# Designing a minibinder against elongation factor P

The target is elongation factor P from Novosphingobium, possibly a single domain of it: MLLLVAGVNPALAGPEGPAFTLRRGDYTCELPGHALTTAGIAQPQEDFTIRQGSIYSTSAGRGTYLATGDEIVMTTGPKKGEKYKRVSENYLRKLTRDGGESNLRCIRKVLNNNG

The starting binder is: QAALAEIDFSDEDEETLTQMAKDLQEMLRENQKKQAASGSGGSPAGRLLEAALRAQLRQIEERLRRRRRQ

Here is the predicted structure of the unmutated complex.
């Protein structure tokens, strides 16, 4: 009985664990600021929260998503059809309908201990 | 093969699950159209997305069957 191991370690919950799901948390989205500043221009209507079980939520409701490699697609719900590219663990770039990159970036907040 | 975390439908009612199934069917059609337009018989990424969408749809349909039996 090794440690309670608990063979249910989240990082190893399945062969495709965290590499194929977004990190849970609140993602706040923004457009680039003006050329002379780095501050983004908030777009709160684009914000969403990633929850357990491939669920995302917004103020307009909830839906499901898929992550395949570094591409994320909202598959149901208020953001159905919206796509993102994972630039890094906490940083997504929204894609256009045709798959190009838009100027919108969504960044996961890294400050609460609620996970 | 894409990782398909199981979806937690414990809070969803039948009407919401039905809409999610409709959404997934629309996504499948759009993905199939994009693959056909590429002209190469689809891409590995497009086939992976198709399989993942079908897996999500199956989970929702199974949940609908269970809810209708209760």
């Amino acid at each position: 009985m090794l440690l309670l191991v608990a063979g249910v370690n989240p990082a190893l919950a399945g062969p495709e664990g965290p590499a194929f799901t977004l990190r849970r948390g609140d993602y706040t989205c923004e457009l680039p600021g003006h050329a002379l500043t780095t501050a983004g221009i908030a777009q709160p209507q684009e914000d969403f929260t990633i929850r357990q079980g491939s669920i995302y939520s917004t103020s307009a409701g909830r839906g499901t998503y898929l992550a395949t490699g570094d591409e994320i697609v909202m598959t149901t719900g208020p953001k159905k059809g919206e796509k993102y590219k994972r630039v890094s663990e906490n940083y997504l770039r929204k894609l256009t309908r045709d798959g190009g990159e838009s100027n919108l970036r969504c960044i996961r907040k890294v400050l609460n201990n609620n996970g | 093969q894409a990782a398909l975390a199981e979806i937690d439908f414990s809070d969803e009612d039948e009407e919401t699950l039905t809409q999610m199934a409709k959404d997934l069917q629309e996504m499948l059609r759009e993905n199939q159209k994009k693959q056909a337009a590429s002209g190469s018989g689809g891409s590995p990424a497009g086939r992976l997305l198709e399989a993942a969408l079908r897996a999500q749809l199956r989970q929702i349909e199974e949940r609908l069957r269970r809810r209708r039996r209760q």

All structures and binding effects described here are computed, not measured.

## The two helices

What does Q56→K do in the binder's second helix, where glutamine hydrogen-bonds to the target's T75 and Y65 backbone and rests against L66?

It is predicted to diminish binding sharply, and no reliable pose emerges. Lysine's side chain can donate hydrogen bonds but cannot accept them, so it probably cannot stand in for the amide.

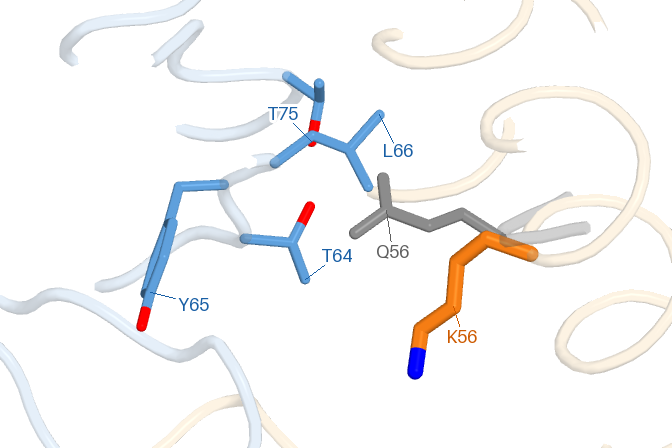
Q56→K laid onto the earlier pose, with the old side chain gray, the new one orange and the target's T64, Y65, L66 and T75 blue. Throughout, dashed lines are the polar contacts of just the one model drawn; some don't hold up in repeat predictions, and the text doesn't count them.

How does D23→A fare in the first helix, where aspartate lies against the target's T76 and K80, salt-bridges to K80 and hydrogen-bonds to the G77 backbone?

Predicted binding is weaker. Alanine still touches T76 and K80 but loses the polar bonds, which likely explains the cost. The binder's M27 also loses contact with the target's G81.

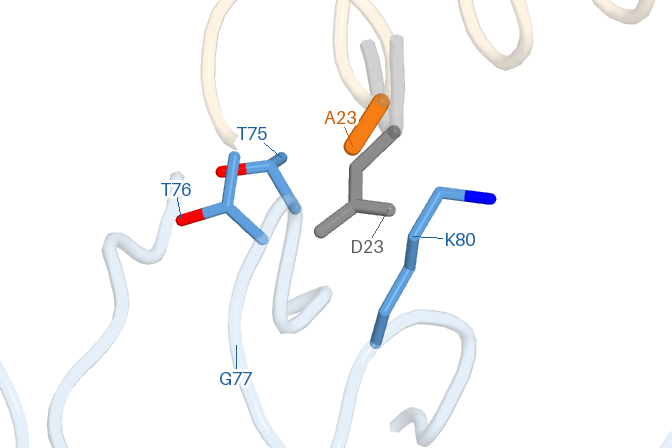
D23→A with the target's T75, T76, G77 and K80.

What about A52→E, at an alanine that sits against the target's L66?

This swap is expected to hurt. Glutamate keeps the contact, and the binder's Q56 gains a hydrogen bond to the target's T64, but placing a charge beside leucine may cost more than that bond returns.

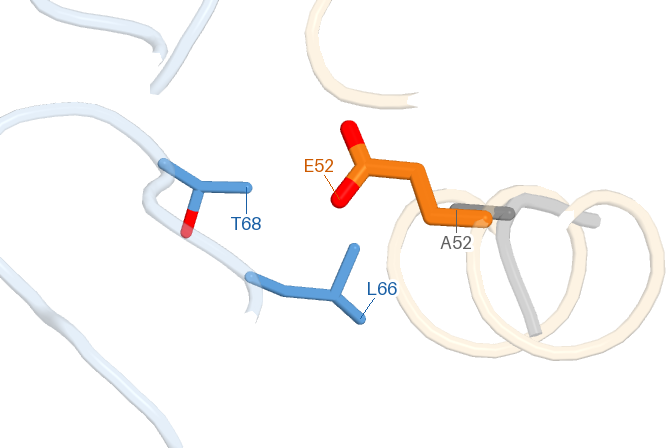
A52→E near the target's L66 and T68, with the old binder laid onto the new pose.

How does Q56→Y compare with the glutamine that links to the target's Y65, L66 and T75?

Predicted affinity is far lower, with no trustworthy pose. The ring is probably too bulky, and its hydroxyl too far out, to reproduce glutamine's bonds.

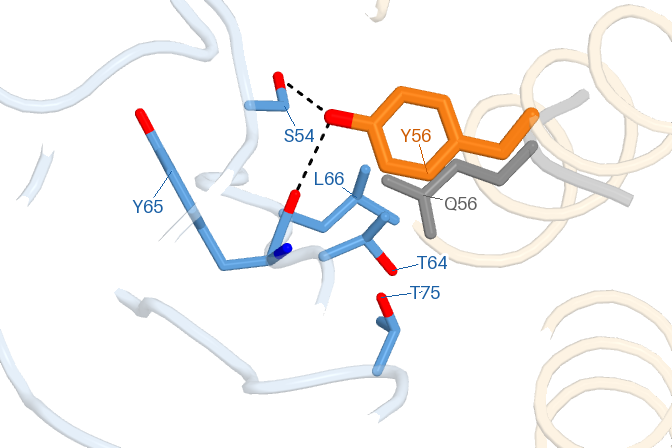
Q56→Y with the target's S54, T64, Y65, L66 and T75.

What follows from M20→T, where the first helix's methionine leans on the target's T76?

The change is computed to be unfavorable. Threonine still reaches T76, but the binder's D23 loses its hydrogen bond to the target's G77 backbone. A short, branched side chain may seat this helix less well.

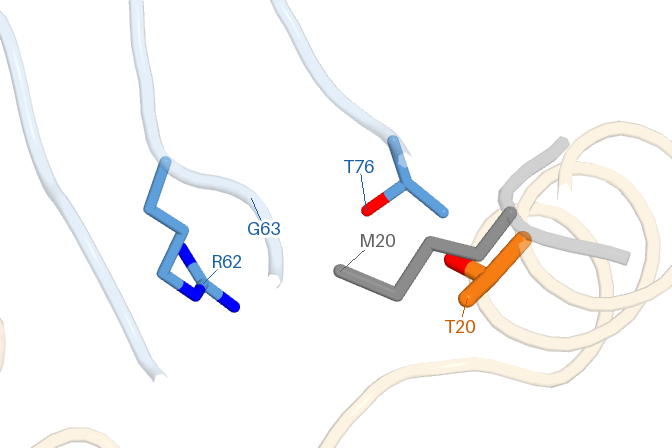
M20→T with the target's R62, G63 and T76.

And Q56→P, replacing the same glutamine beside the target's Y65, L66 and T75?

It is predicted to diminish binding. Proline makes no stable target contact and the pose shifts, with the binder's L24 leaving the target's T75 and its L53 leaving L66. Like lysine and tyrosine, proline lacks the side-chain amide that seems to anchor this helix, and it may also distort the helix.

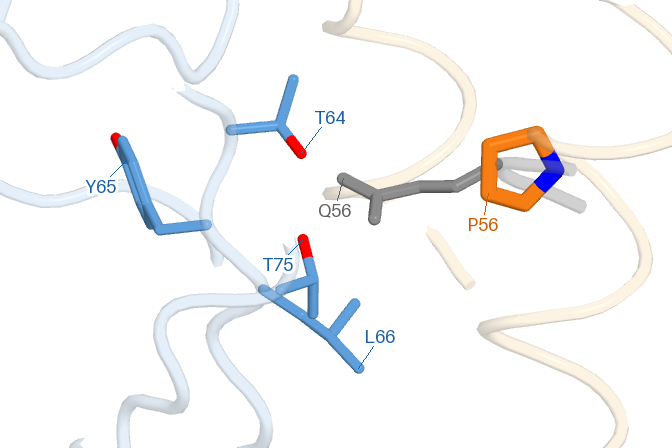
Q56→P with the target's T64, Y65, L66 and T75.

## The N-terminal loop and the first helix

What happens with L4→V, at a loop leucine that only grazes the target's L66?

Predicted binding is stronger, and this variant replaces the starting design as the current lead. The pose shifts and valine settles against L66. A compact nonpolar side chain may let the loop approach more closely.

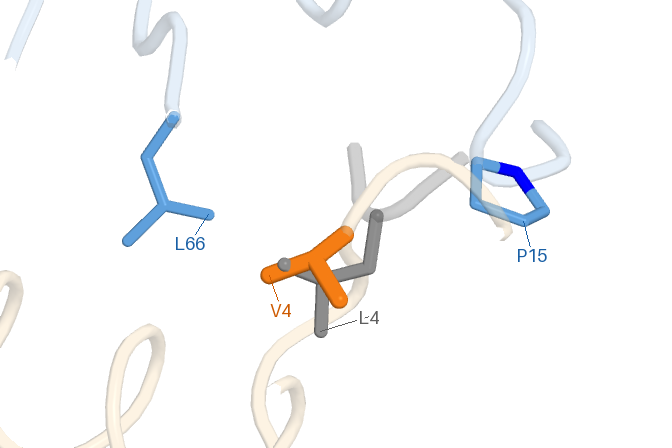
L4→V with the target's P15 and L66.

What is the effect of E6→Y, where the loop's glutamate just brushes the target's G53 and S54?

Predicted binding is essentially unchanged, so the swap is not kept. Tyrosine skims the same residues, suggesting that neither the charge nor the ring contributes much here.

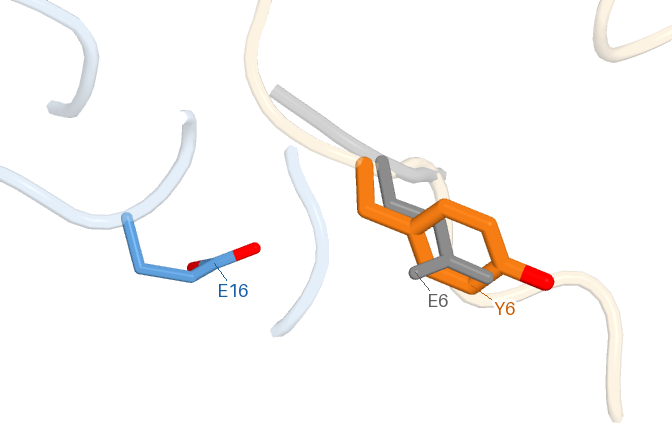
E6→Y with the target's E16.

How does L24→W do, at a first-helix leucine nestled against the target's T75 and T76?

It is expected to hurt badly, and the binder has no dependable pose. Tryptophan is probably too large for the space between the helix and these threonines.

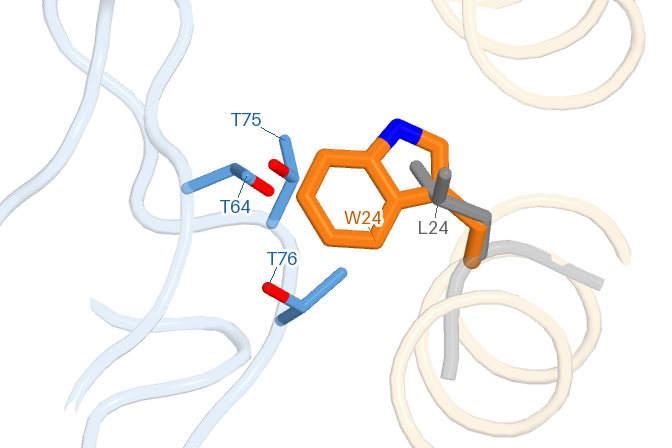
L24→W laid onto the earlier pose, with the target's T64, T75 and T76.

What comes of M20→L, at the methionine resting on the target's T76?

Predicted affinity is lower. Leucine also touches T76, so the contacts do not explain the drop. Methionine's longer, unbranched chain may simply fit better than either leucine or threonine.

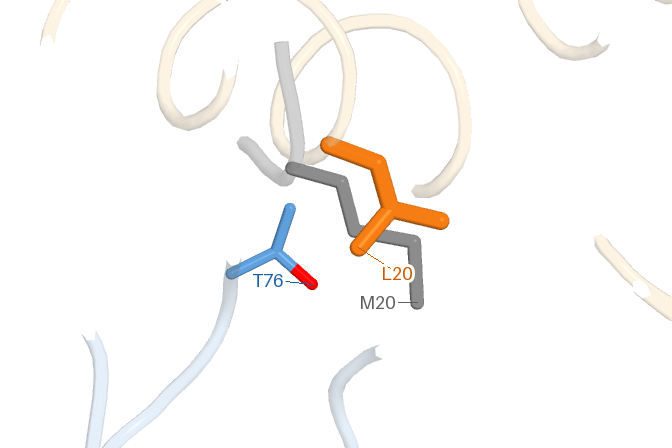
M20→L with the target's T76.

And M20→T, at that same contact with the target's T76, now that the binder carries V4?

This time it is computed to be strongly unfavorable. Threonine keeps the T76 contact, and the binder's F9 even gains contacts with the target's I55 and T64. These changes do not account for the size of the loss, but the preference for methionine holds in both backgrounds.

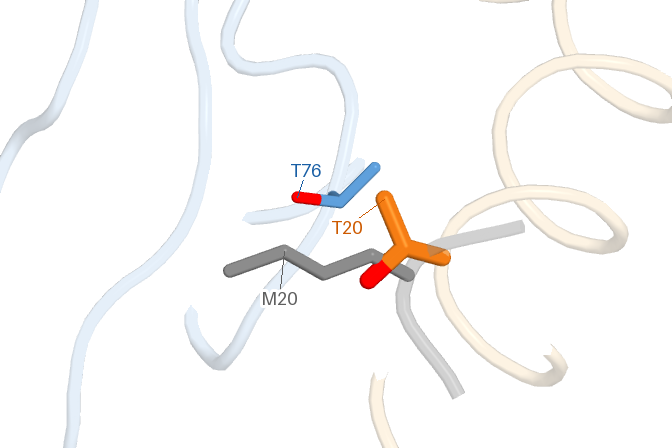
M20→T in the V4 background, with the target's T76.

What does E6→P do at the glutamate lightly touching the target's G53 and S54?

It is predicted to boost binding and joins V4 in the current lead. Proline only skims the target's E16, G53 and S54, but the backbone of the binder's A5 gains a hydrogen bond to S54. Since tyrosine also removed the charge without benefit, the gain more likely comes from proline restraining the loop.

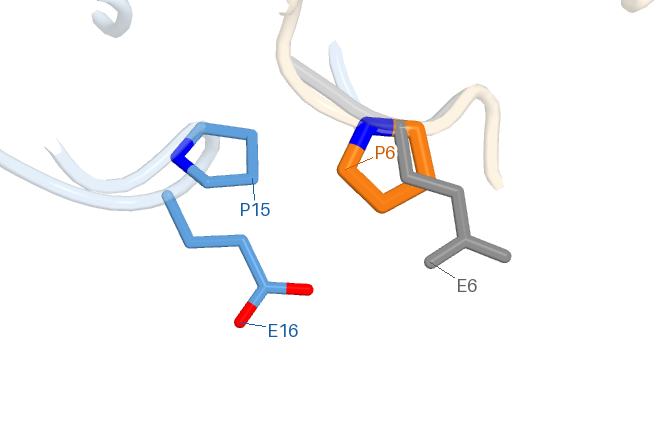
E6→P with the target's P15 and E16.

How about V4→S, where valine lies against the target's L66?

Predicted binding is weaker. Serine hardly reaches L66, so smaller is not automatically better. Taken with the leucine result, this suggests the position needs a side chain that is both compact and nonpolar.

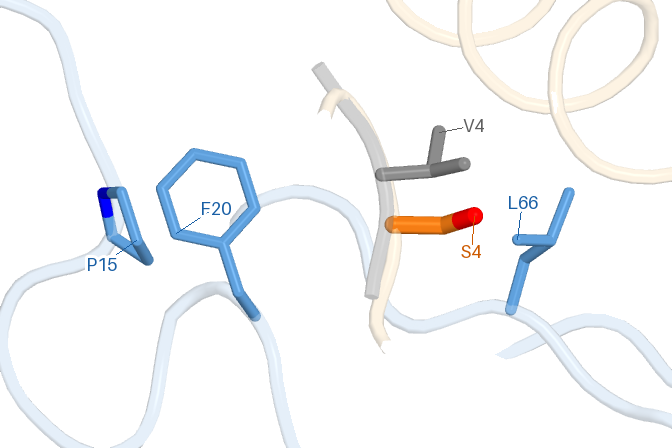
V4→S with the target's P15, F20 and L66.

What results from M27→V, where the first helix's methionine covers the target's T75, K80 and G81?

The swap is expected to help and is carried into the current lead. Valine keeps T75 and K80 but gives up G81, while the hydrogen bond to the target's S54 moves from the binder's A5 backbone to that of P6. The binder's L24 also loses the target's T76, and its A52 loses L66. The contacts offer no clear reason for the gain, though valine has less flexibility to lose on binding.

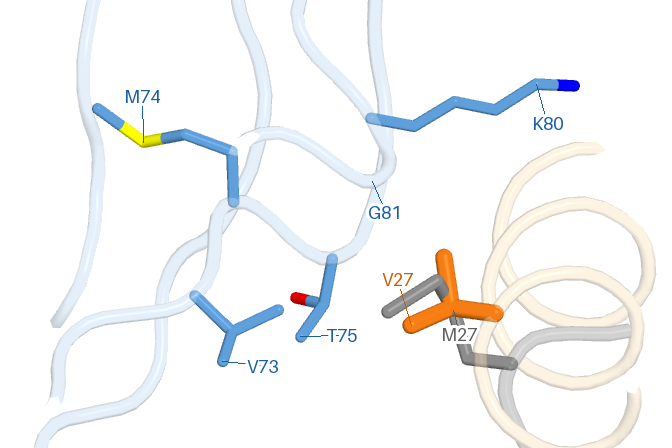
M27→V with the target's V73, M74, T75, K80 and G81.

## Around the target's G53 and T64

What does I7→V change, at a loop isoleucine pressed against the target's T64?

Predicted affinity is lower. Valine still meets T64, and the binder's A52 regains the target's L66, but D8 no longer nestles against the target's G53. Isoleucine's extra carbon may help position this stretch of loop.

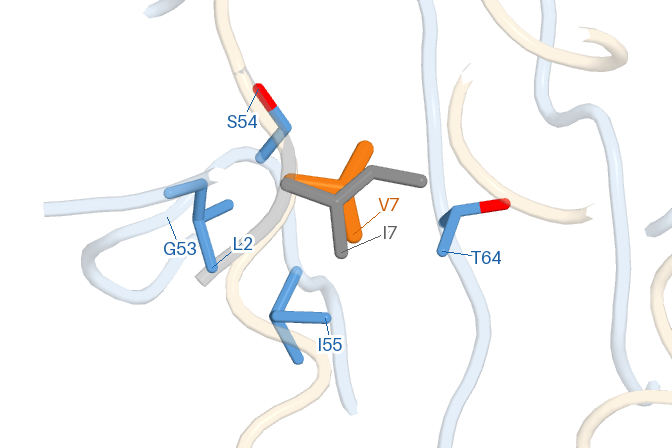
I7→V with the target's L2, G53, S54, I55 and T64, the old binder laid onto the new pose.

What about D8→N, where aspartate sits against the target's G53 and the two share a backbone hydrogen bond?

Predicted binding stays about the same, and the current lead keeps D8. Asparagine preserves both interactions, as would be expected if backbone and shape matter more here than charge.

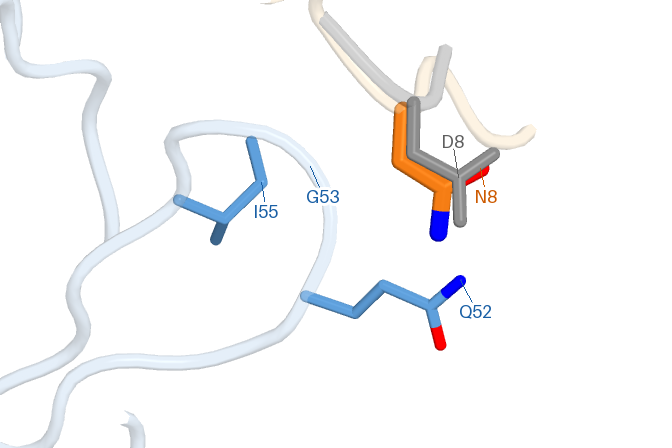
D8→N with the target's Q52, G53 and I55.

## Beside the target's K80

How does E26→D fare, at a first-helix glutamate that forms a salt bridge with the target's K80?

It is computed to be roughly neutral and is not adopted. Aspartate keeps the bridge, perhaps because the flexible lysine can reach an acid of either length.

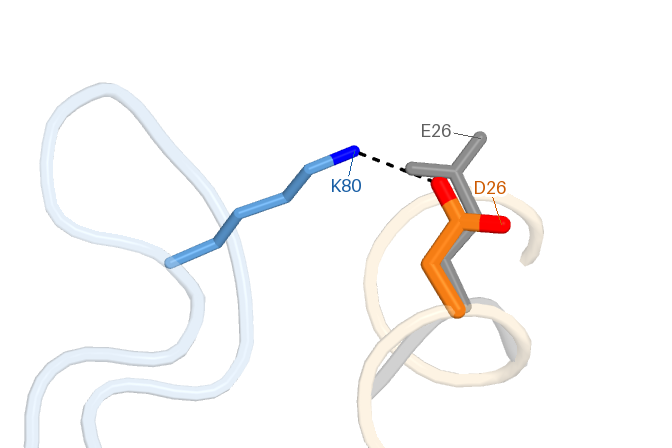
E26→D with the target's K80.

## What this target wants

The best design combines L4→V, E6→P and M27→V, and its predicted binding is far stronger than the starting design's, with a confidently modelled interface.

Its sequence is: QAAVAPIDFSDEDEETLTQMAKDLQEVLRENQKKQAASGSGGSPAGRLLEAALRAQLRQIEERLRRRRRQ

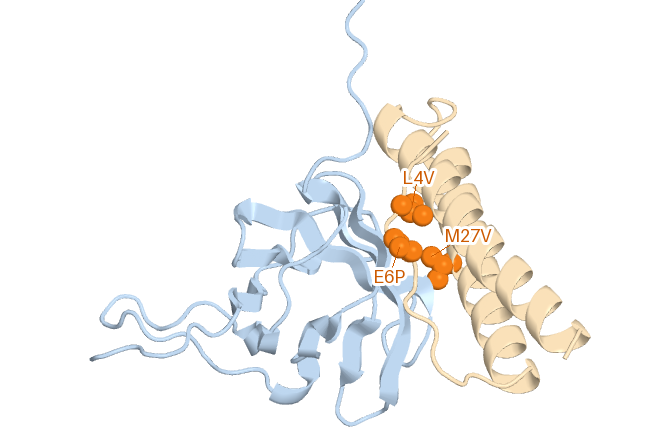
The whole final complex, with the target pale blue, the binder pale orange and the side chains that differ from the start as orange spheres.

On the second helix, the predictions favor glutamine at binder position 56, hydrogen-bonded to the target's T75 and Y65 backbone, over lysine, tyrosine or proline. Around it they favor a nonpolar face, with alanine rather than glutamate at 52. The binder's L49 and L53 rest on the target's V73 and L66 respectively, though neither was varied.

On the first helix, they favor nonpolar side chains of particular sizes against the target's T75 and T76: methionine at 20, leucine at 24 and valine at 27. Threonine or leucine at 20 and tryptophan at 24 are best avoided. Acids suit the target's K80, with aspartate preferred over alanine at binder position 23 and either acid serving at 26.

In the N-terminal loop, the predictions favor valine at 4 against the target's L66, proline at 6, and isoleucine at 7 against the target's T64. The loop's backbone hydrogen-bonds to the target's G53 and S54, and position 8 accepts aspartate or asparagine. Serine at 4 and the shorter valine at 7 are both expected to hurt.